Designing a minibinder against a Roadblock/LAMTOR2 domain protein

The starting design is a helical minibinder of 70 residues, and its target is a Roadblock/LAMTOR2 domain-containing protein from an Acidobacteriota bacterium.

Target: MSFRDVLEGIRERVEGTLAVSLLGLDGITVDSINPGRVPLDVMGAEFSGFLKSIRLSNTELNTGEVQQFSLVTERYIAFVSAVTTEYYVLLVTTSNGNYGRARFELARAKQVLRDELS

Starting design: SRQRKRLRRRITKALDKFEAEHPDASDDALEFSFLRVVEIFNEADLDEAEEFDFDELFEEALAEYEEMQQ

Backbone model:
């Protein structure tokens, strides 16, 4: 199963998907699907920084590894799901996106992507 | 390890079957059940996990979720 197949599966099963991308923390996009034409390059750079910052802060909290976070805005929801220490998935949905479906599909995709990236 | 990767693929296959068998399960129920099975797997050593019935673990996790909703 290819990276594109996994990302396409997320887009198909999560209603309201504007974009989904597999990114490295170094800022390199591995693959992406962007039917909503969101500024995915800018968002990827910003969320890579957010994830790094959250991980740094989280070490002080002794809560274990960062798994996922989201940013809810008036116009969209951005979900960041850590896959490995170096890669993550960014999923952007409309503001009324199904939170439960998005979280479930990201958890499913993570298991497959970890096998492909290892 | 190859053993760990093979066991994770067994979990993924069981998840696909579980989801297909429960078309009315909420997304929260599916997520809870999946994460619970993964937790059980991660806490076990690999030889112990080889003996798991993942289909049964998914059903038990769903039952646990439903009990919590009462």
């Amino acid at each position: 199963m290819s990276f594109r197949d996994v990302l396409e599966g997320i887009r198909e099963r999560v209603e309201g998907t504007l974009a989904v991308s597999l990114l490295g923390l170094d800022g390199i996009t591995v693959d992406s699907i962007n039917p909503g034409r969101v500024p995915l390059d800018v968002m990827g750079a910003e969320f890579s920084g957010f994830l790094k910052s959250i991980r740094l802060s989280n070490t002080e909290l002794n809560t274990g590894e960062v798994q996922q976070f989201s940013l809810v805005t008036e116009r969209y929801i951005a979900f960041v799901s850590a896959v490995t220490t170096e890669y993550y998935v960014l999923l952007v949905t409309t503001s009324n996106g199904n939170y439960g479906r998005a979280r479930f599909e990201l958890a499913r995709a993570k298991q497959v992507l970890r096998d492909e990236l290892s | 390890s190859r053993q760990r990767k093979r066991l994770r693929r067994r979990i993924t296959k069981a998840l696909d079957k579980f989801e297909a068998e429960h078309p009315d399960a909420s997304d929260d129920a599916l997520e809870f059940s999946f994460l619970r099975v993964v937790e059980i797997f991660n806490e076990a050593d690999l030889d112990e996990a080889e003996e798991f019935d993942f289909d049964e673990l998914f059903e038990e996790a769903l039952a646990e979720y439903e009990e919590m909703q009462q």

All structures and binding changes here are computed, and none has been checked by measurement.

The binder lays its first two helices against a helical stretch of the target, from Gly100 to Asp115. The binder's Leu15, Leu30 and Phe34 supply nonpolar packing around the target's Phe104, Ala107 and Arg108. Its Asp16, Glu19, Asp27 and Glu31 pair with target arginines, while its Arg8 pairs with the target's Asp115.

Every substitution is in the binder. Each variant is made from, and compared with, the best design so far, called the incumbent.

Variant 1. Suppose aspartate 16 to glutamate and glutamate 31 to aspartate are introduced. Asp16 in helix 1 forms a salt bridge with the target's Arg108, while Glu31 in helix 2 forms one with its Arg103 and rests on its Phe104. What happens to binding? Prediction: it probably weakens greatly. No reliable complex emerges. Both charges are preserved, so altered reach may matter at either position.

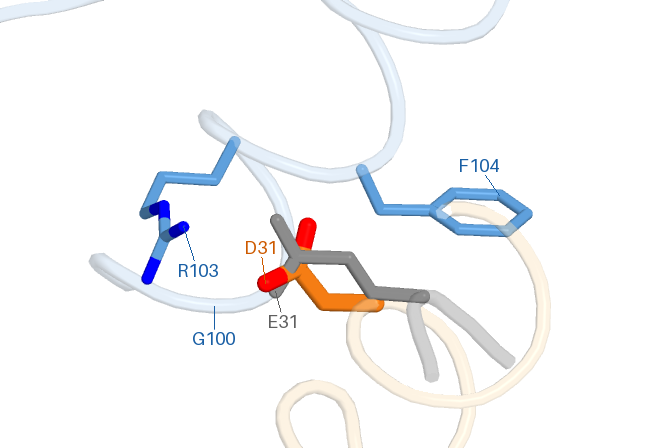
Glutamate 31 to aspartate near the target's Gly100, Arg103 and Phe104, with the old side chain gray, the new one orange and target residues blue. Each close-up shows one of several predicted models, with close polar atoms joined by dashes; a bond that most other predictions lack is treated as absent in the text.

Variant 2. What's the verdict on arginine 9 to tyrosine, leucine 15 to arginine and glutamate 19 to glutamine, all in helix 1? Arg9 grazes the target's Asp115, Leu15 lies against its Phe104 and Arg108, and Glu19 pairs with its Arg101 and Arg108. Prediction: very unfavourable, with no dependable binding position. Adding positive charge and removing an acid beside target arginines plausibly both hurt.

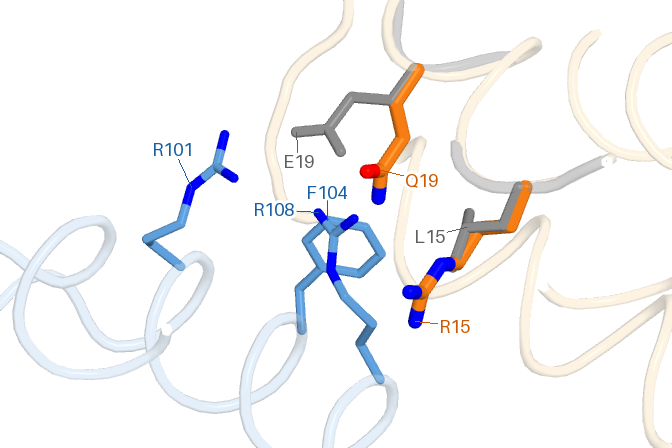
Leucine 15 to arginine and glutamate 19 to glutamine, overlaid on the incumbent's pose by the target's Arg101, Phe104 and Arg108.

Variant 3. Do lysine 5 to leucine and valine 38 to alanine weaken binding? Lys5 in helix 1 only brushes the target's Asp115, as Val38 in helix 2 does its Gln111. Prediction: yes, severely. The binder cannot be placed with confidence, and such faint contacts do not explain so large a loss.

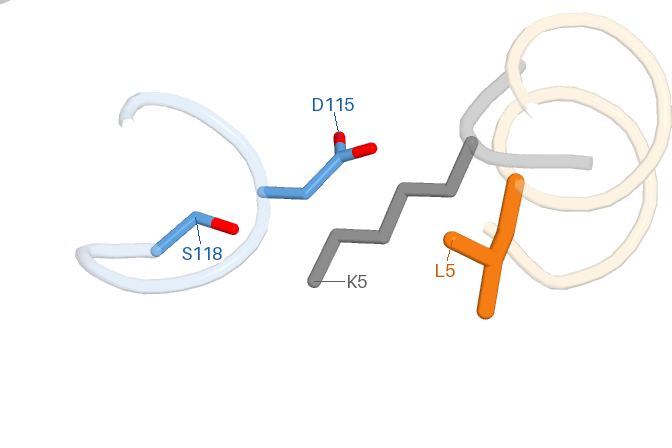
Lysine 5 to leucine, overlaid on the incumbent's pose near the target's Asp115 and Ser118.

Variant 4. Are threonine 12 to valine, glutamate 19 to isoleucine and aspartate 27 to asparagine tolerated without loss of affinity? Thr12 skims the target's Gln111, and Glu19 bridges its Arg101 and Arg108. Asp27 in helix 2 hydrogen-bonds to the target's Asn98 and Arg101 backbone, and pairs with the Arg101 side chain. Prediction: no, much affinity is lost, and the docking is uncertain. Removing both acidic partners of Arg101 is a possible cause.

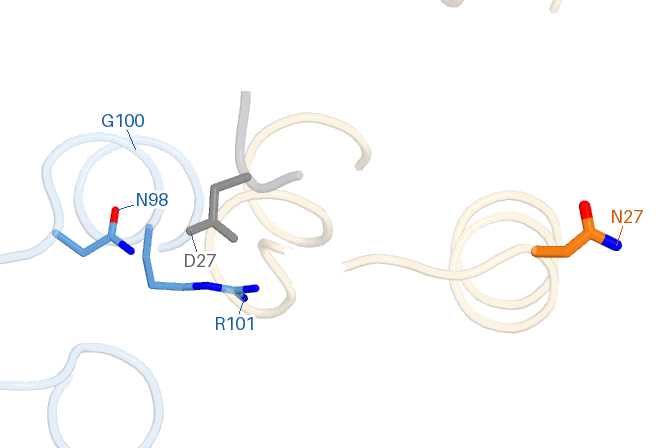
Aspartate 27 to asparagine, overlaid on the incumbent's pose by the target's Asn98, Gly100 and Arg101.

Variant 5. Suppose aspartate 27 to asparagine is combined with phenylalanine 34 to histidine. Asp27 engages the target's Asn98 and Arg101, while Phe34 in helix 2 covers its Ala107, Arg108 and Gln111. How does binding respond? Prediction: it likely becomes far weaker, with no settled arrangement. Histidine is smaller and more polar than phenylalanine and may fill this surface poorly, though its effect is not isolated.

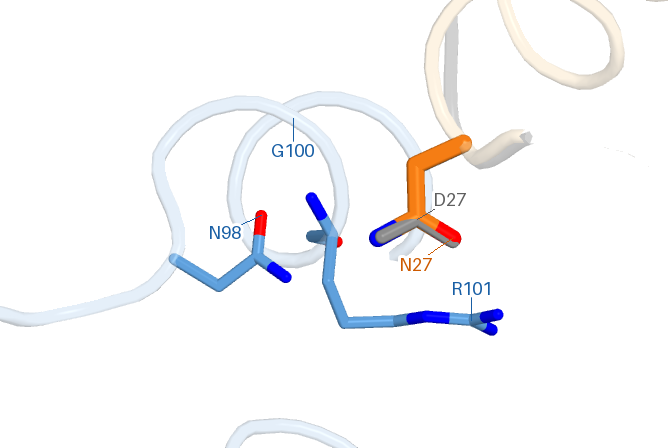
Aspartate 27 to asparagine, superimposed on the incumbent's pose beside the target's Asn98, Gly100 and Arg101.

Variant 6. What's the verdict on aspartate 27 to tryptophan with glutamate 31 to lysine? These acids pair with the target's Arg101 and Arg103, respectively. Prediction: strongly unfavourable. No credible complex is found. Position 27 sits close against the target's Gly100 and Arg101, where a bulky ring may not fit, and lysine's share of the loss is unknown.

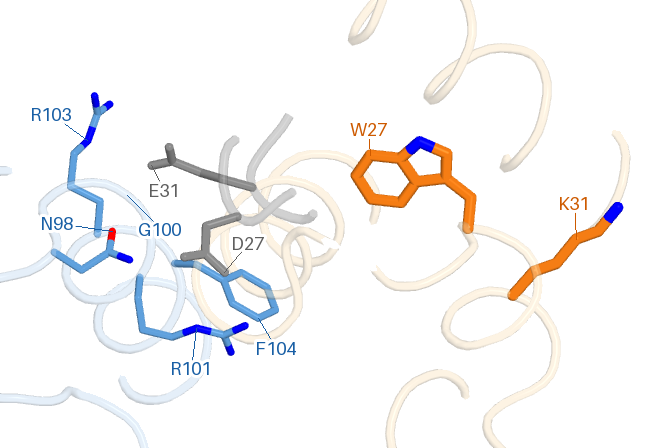
Aspartate 27 to tryptophan and glutamate 31 to lysine, overlaid on the incumbent's pose by the target's Asn98, Gly100, Arg101, Arg103 and Phe104.

Variant 7. Do aspartate 28 to leucine and glutamate 31 to isoleucine weaken binding? Asp28 in helix 2 just reaches the target's Gly100, and Glu31 lies along its Arg103 and Phe104. Prediction: yes, greatly, leaving the binder's placement in doubt. A short, branched isoleucine may be a poor replacement for a long, flexible side chain, although leucine could also be responsible.

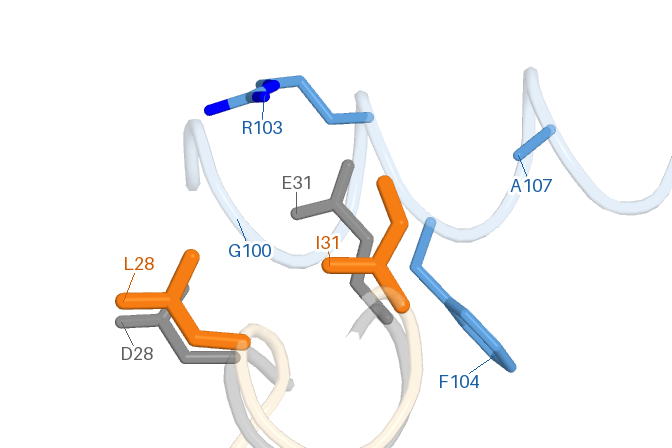
Aspartate 28 to leucine and glutamate 31 to isoleucine near the target's Gly100, Arg103, Phe104 and Ala107.

Variant 8. Are glutamine 3 to arginine, in helix 1, and alanine 63 to glutamate, in helix 4, tolerated without loss of affinity? Neither original residue has a lasting contact with the target. Prediction: yes, with affinity about unchanged. The new side chains also stay clear of the target, which probably explains the indifference. The incumbent is retained.

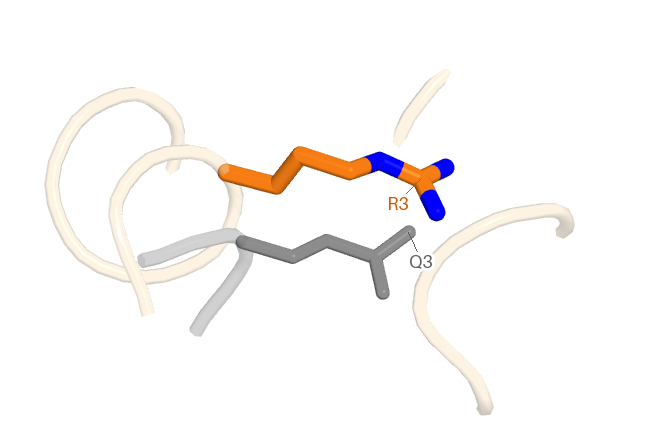
Glutamine 3 to arginine, with no target residue near enough to draw.

Variant 9. Suppose arginine 8 to isoleucine and methionine 68 to glutamine are introduced. Arg8 in helix 1 pairs with the target's Asp115, while Met68 in helix 4 has no regular contact. What happens to binding? Prediction: probably little change. Ile8 lightly touches the target's Gln111 and Val112, and Gln68 stays away. The binder's Arg4 takes over the salt bridge to Asp115, which may compensate. Neither substitution is kept.

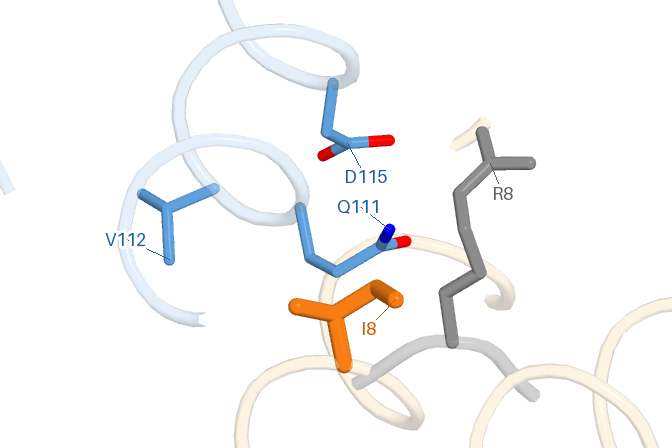
Arginine 8 to isoleucine beside the target's Gln111, Val112 and Asp115.

Variant 10. What's the verdict on glutamate 19 to isoleucine with aspartate 27 to asparagine? Both acids pair with the target's Arg101, and Glu19 also reaches its Arg108 and Phe104. Prediction: unfavourable, with much weaker binding and no trustworthy docking. This is variant 4 without the change at position 12, so the pair suffices for the loss, perhaps by leaving Arg101 without a counter-charge.

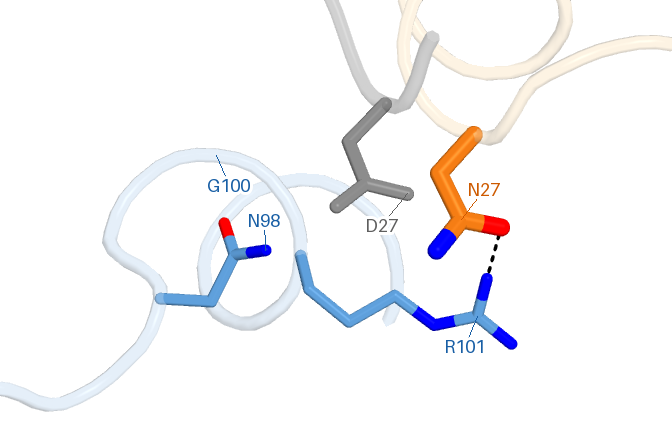
Aspartate 27 to asparagine beside the target's Asn98, Gly100 and Arg101.

Variant 11. Do aspartate 16 to glutamine and leucine 30 to lysine weaken binding? Asp16 pairs with the target's Arg108, and Leu30 in helix 2 presses against its Phe104. Prediction: yes, sharply. No convincing complex forms. Glutamine cannot make a salt bridge, and lysine brings charge to a nonpolar contact near target arginines, so either could account for it.

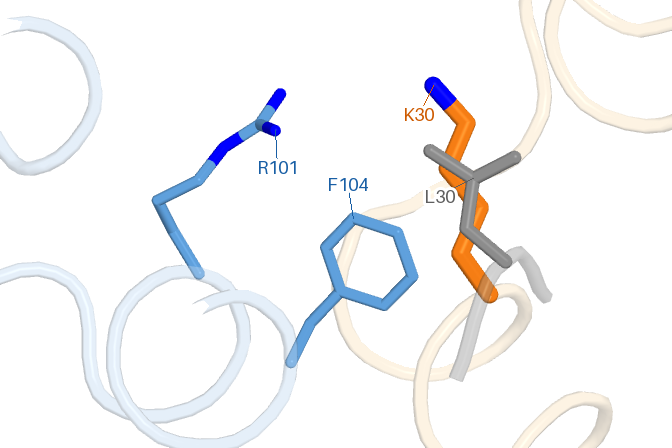
Leucine 30 to lysine near the target's Arg101 and Phe104.

Variant 12. Are aspartate 27 to glycine and glutamate 43 to asparagine tolerated without loss of affinity? Asp27 makes polar contacts with the target's Asn98 and Arg101, while Glu43 in helix 2 has no consistent partner. Prediction: yes, and affinity even improves. Gly27 only brushes the target's Gly100, Arg101 and Phe104, and Asn43 makes no steady contact. Asp27's bonds thus appear dispensable in this combination. Removing its side chain may ease a tight fit, but neither change is tested alone. Both pass into the new incumbent.

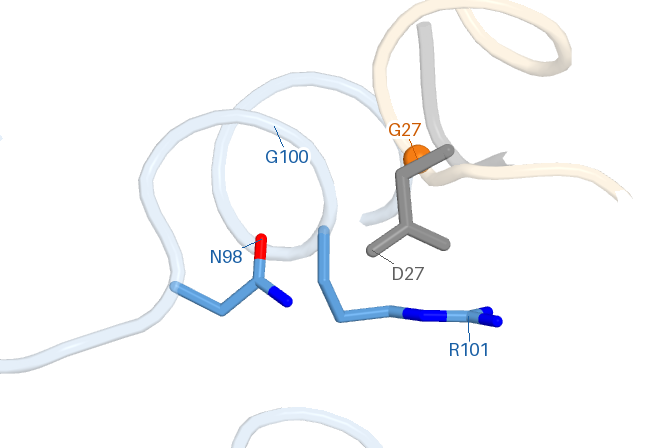
Aspartate 27 to glycine beside the target's Asn98, Gly100 and Arg101.

Variant 13. Suppose isoleucine 11 to leucine, glutamate 31 to arginine and asparagine 42 to aspartate are introduced. Glu31 pairs with the target's Arg103 and rests on its Phe104, while Ile11 in helix 1 and Asn42 in helix 2 lack steady contacts. What happens to binding? Prediction: it likely improves. Arg31 still lies along both target residues, despite facing a like charge, and Leu11 and Asp42 show no regular contact. Packing by a long side chain may matter more than charge at position 31, though the source of the gain is unclear. All three are carried forward.

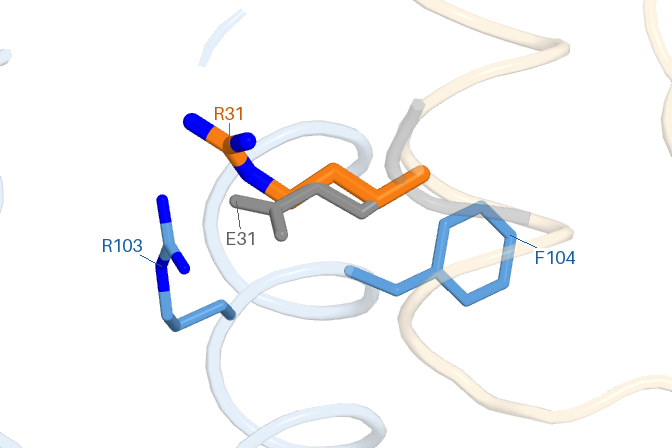
Glutamate 31 to arginine beside the target's Arg103 and Phe104.

Variant 14. What's the verdict on aspartate 28 to serine, phenylalanine 34 to histidine and leucine 35 to proline, all in helix 2? Phe34 now contacts the target's Phe104, Ala107, Arg108 and Gln111, while Asp28 and Leu35 graze its Gly100 and Ala107, respectively. Prediction: very unfavourable, with no reliable placement. Proline probably disrupts the helix, and histidine may again pack poorly.

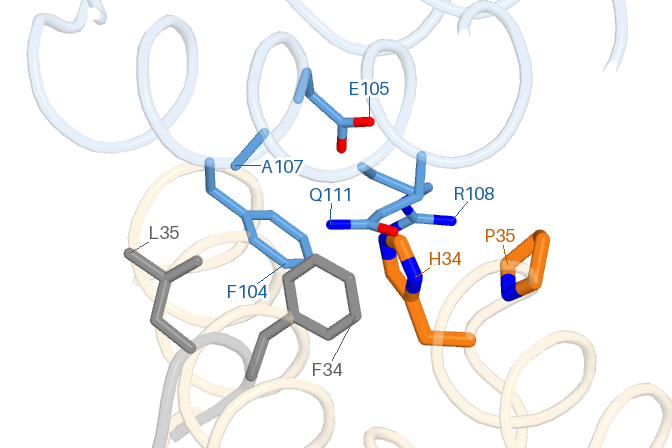
Phenylalanine 34 to histidine and leucine 35 to proline, overlaid on the incumbent's pose by the target's Phe104, Glu105, Ala107, Arg108 and Gln111.

Variant 15. Do leucine 15 to tyrosine, glutamate 19 to valine and leucine 30 to phenylalanine weaken binding? Both leucines touch the target's Phe104, and Glu19 bridges its Arg101 and Arg108. Prediction: yes, by a wide margin, and the complex is poorly defined. Larger rings may crowd Phe104, while valine gives up the charge pairing.

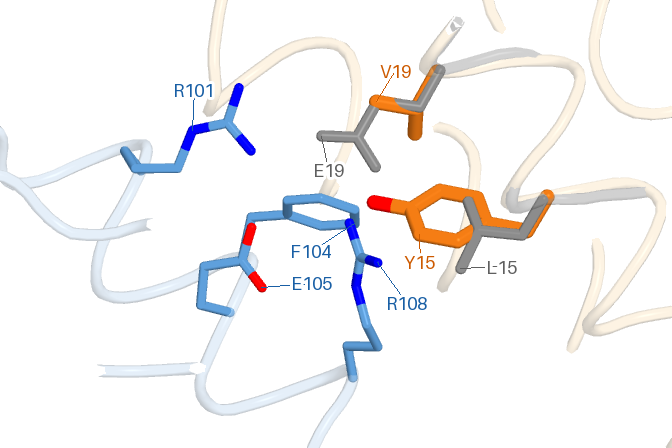
Leucine 15 to tyrosine and glutamate 19 to valine, overlaid on the incumbent's pose by the target's Arg101, Phe104, Glu105 and Arg108.

Variant 16. Are glutamate 19 to aspartate and arginine 31 to valine tolerated without loss of affinity? Glu19 pairs with the target's Arg101 and Arg108, and Arg31 lies along its Arg103 and Phe104. Prediction: no, affinity falls steeply. Yet Asp19 keeps the salt bridges and adds contact with Phe104, Val31 retains the packing, and the binder's Leu15 now reaches Arg108. These contacts leave the loss unexplained, though shorter side chains may fit less well.

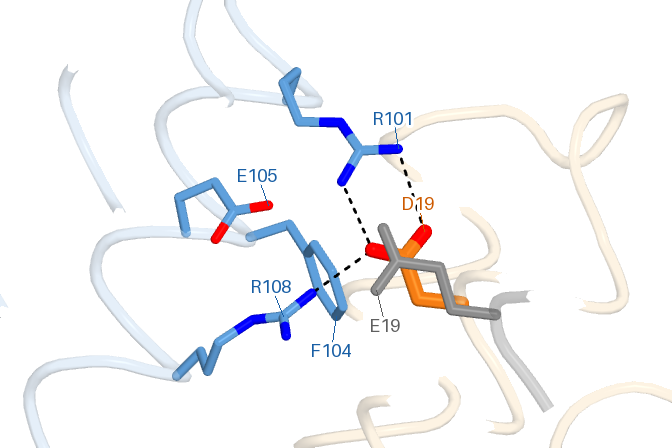
Glutamate 19 to aspartate among the target's Arg101, Phe104, Glu105 and Arg108.

Variant 17. Suppose threonine 12 to leucine, phenylalanine 52 to leucine and alanine 63 to glutamate are introduced, in helix 1, a loop and helix 4, respectively. None of these positions steadily contacts the target in the incumbent. What happens to binding? Prediction: it likely improves greatly. Leu12 lightly touches the target's Gln111 and Val112, while Leu52 and Glu63 stay clear. The binder's Lys5 now rests on the target's Asp115, and its Arg8 packs against and hydrogen-bonds to Gln111. Leucine may help seat helix 1, but the distant changes could contribute. This variant becomes the incumbent.

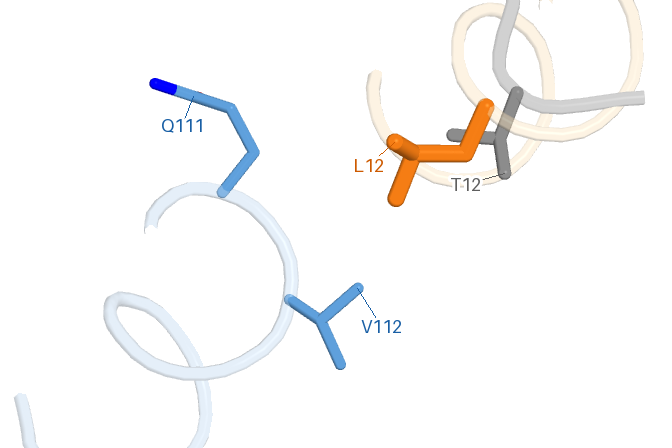
Threonine 12 to leucine near the target's Gln111 and Val112.

Variant 18. What's the verdict on serine 1 to arginine, lysine 13 to glutamate and valine 38 to phenylalanine? Ser1 at the chain's start and Lys13 in helix 1 have no steady partners, while Val38 rests on the target's Gln111. Prediction: unfavourable, with far weaker binding. Arg1 and Glu13 stay off the target. Phe38 and the binder's Leu12 both pack against Gln111, but its Arg8 loses hold of that residue, suggesting that the larger ring displaces it.

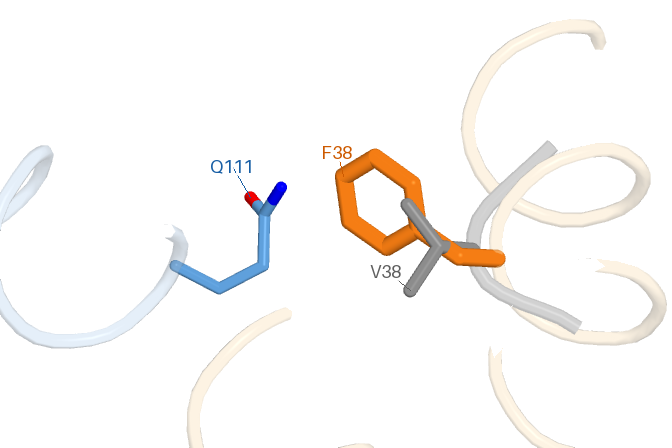
Valine 38 to phenylalanine beside the target's Gln111.

The best design overall is variant 17, which is predicted to bind far better than the start. It combines the substitutions of variants 12, 13 and 17, and its interface is modelled with confidence.

Final design: SRQRKRLRRRLLKALDKFEAEHPDASGDALRFSFLRVVEIFDNADLDEAEELDFDELFEEALEEYEEMQQ

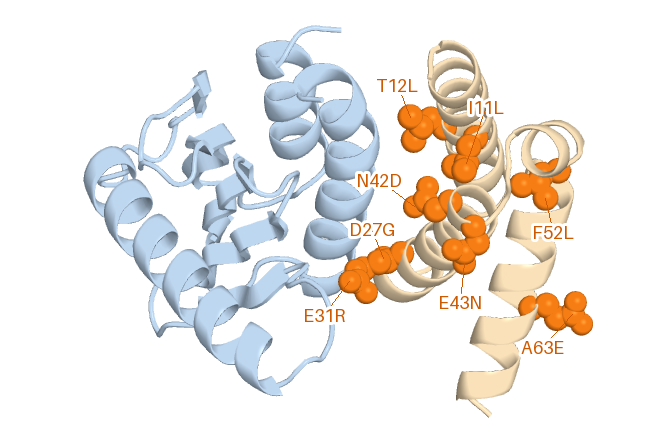
The whole final complex, with the target pale blue, the binder pale orange and side chains that differ from the start as orange spheres.

What does this target want? The predictions favor a nonpolar centre, with the binder's Leu15, Leu30 and Phe34 gathered around the target's Phe104. Beside it they favor acids, with Asp16 facing the target's Arg108 and Glu19 between its Arg101 and Arg108. In helix 2, they favor glycine at position 27 and a long side chain at 31, where arginine serves despite the nearby positive charge.

Farther along the site, the favored arrangement places the binder's Leu12 and Val38 by the target's Gln111, with Arg8 bonding to Gln111 and Asp115, and Lys5 against Asp115. The binder's Asp42 also pairs with the target's Arg114 in the final model.

The predictions argue against charged or more polar residues in the nonpolar centre, larger rings at binder positions 15, 27, 30 and 38, shorter side chains at 31, and proline within helix 2. They also discourage changing the acids at 16 and 19, even conservatively. Because every variant carries several substitutions, these preferences rest on combinations, and no single residue's contribution is established.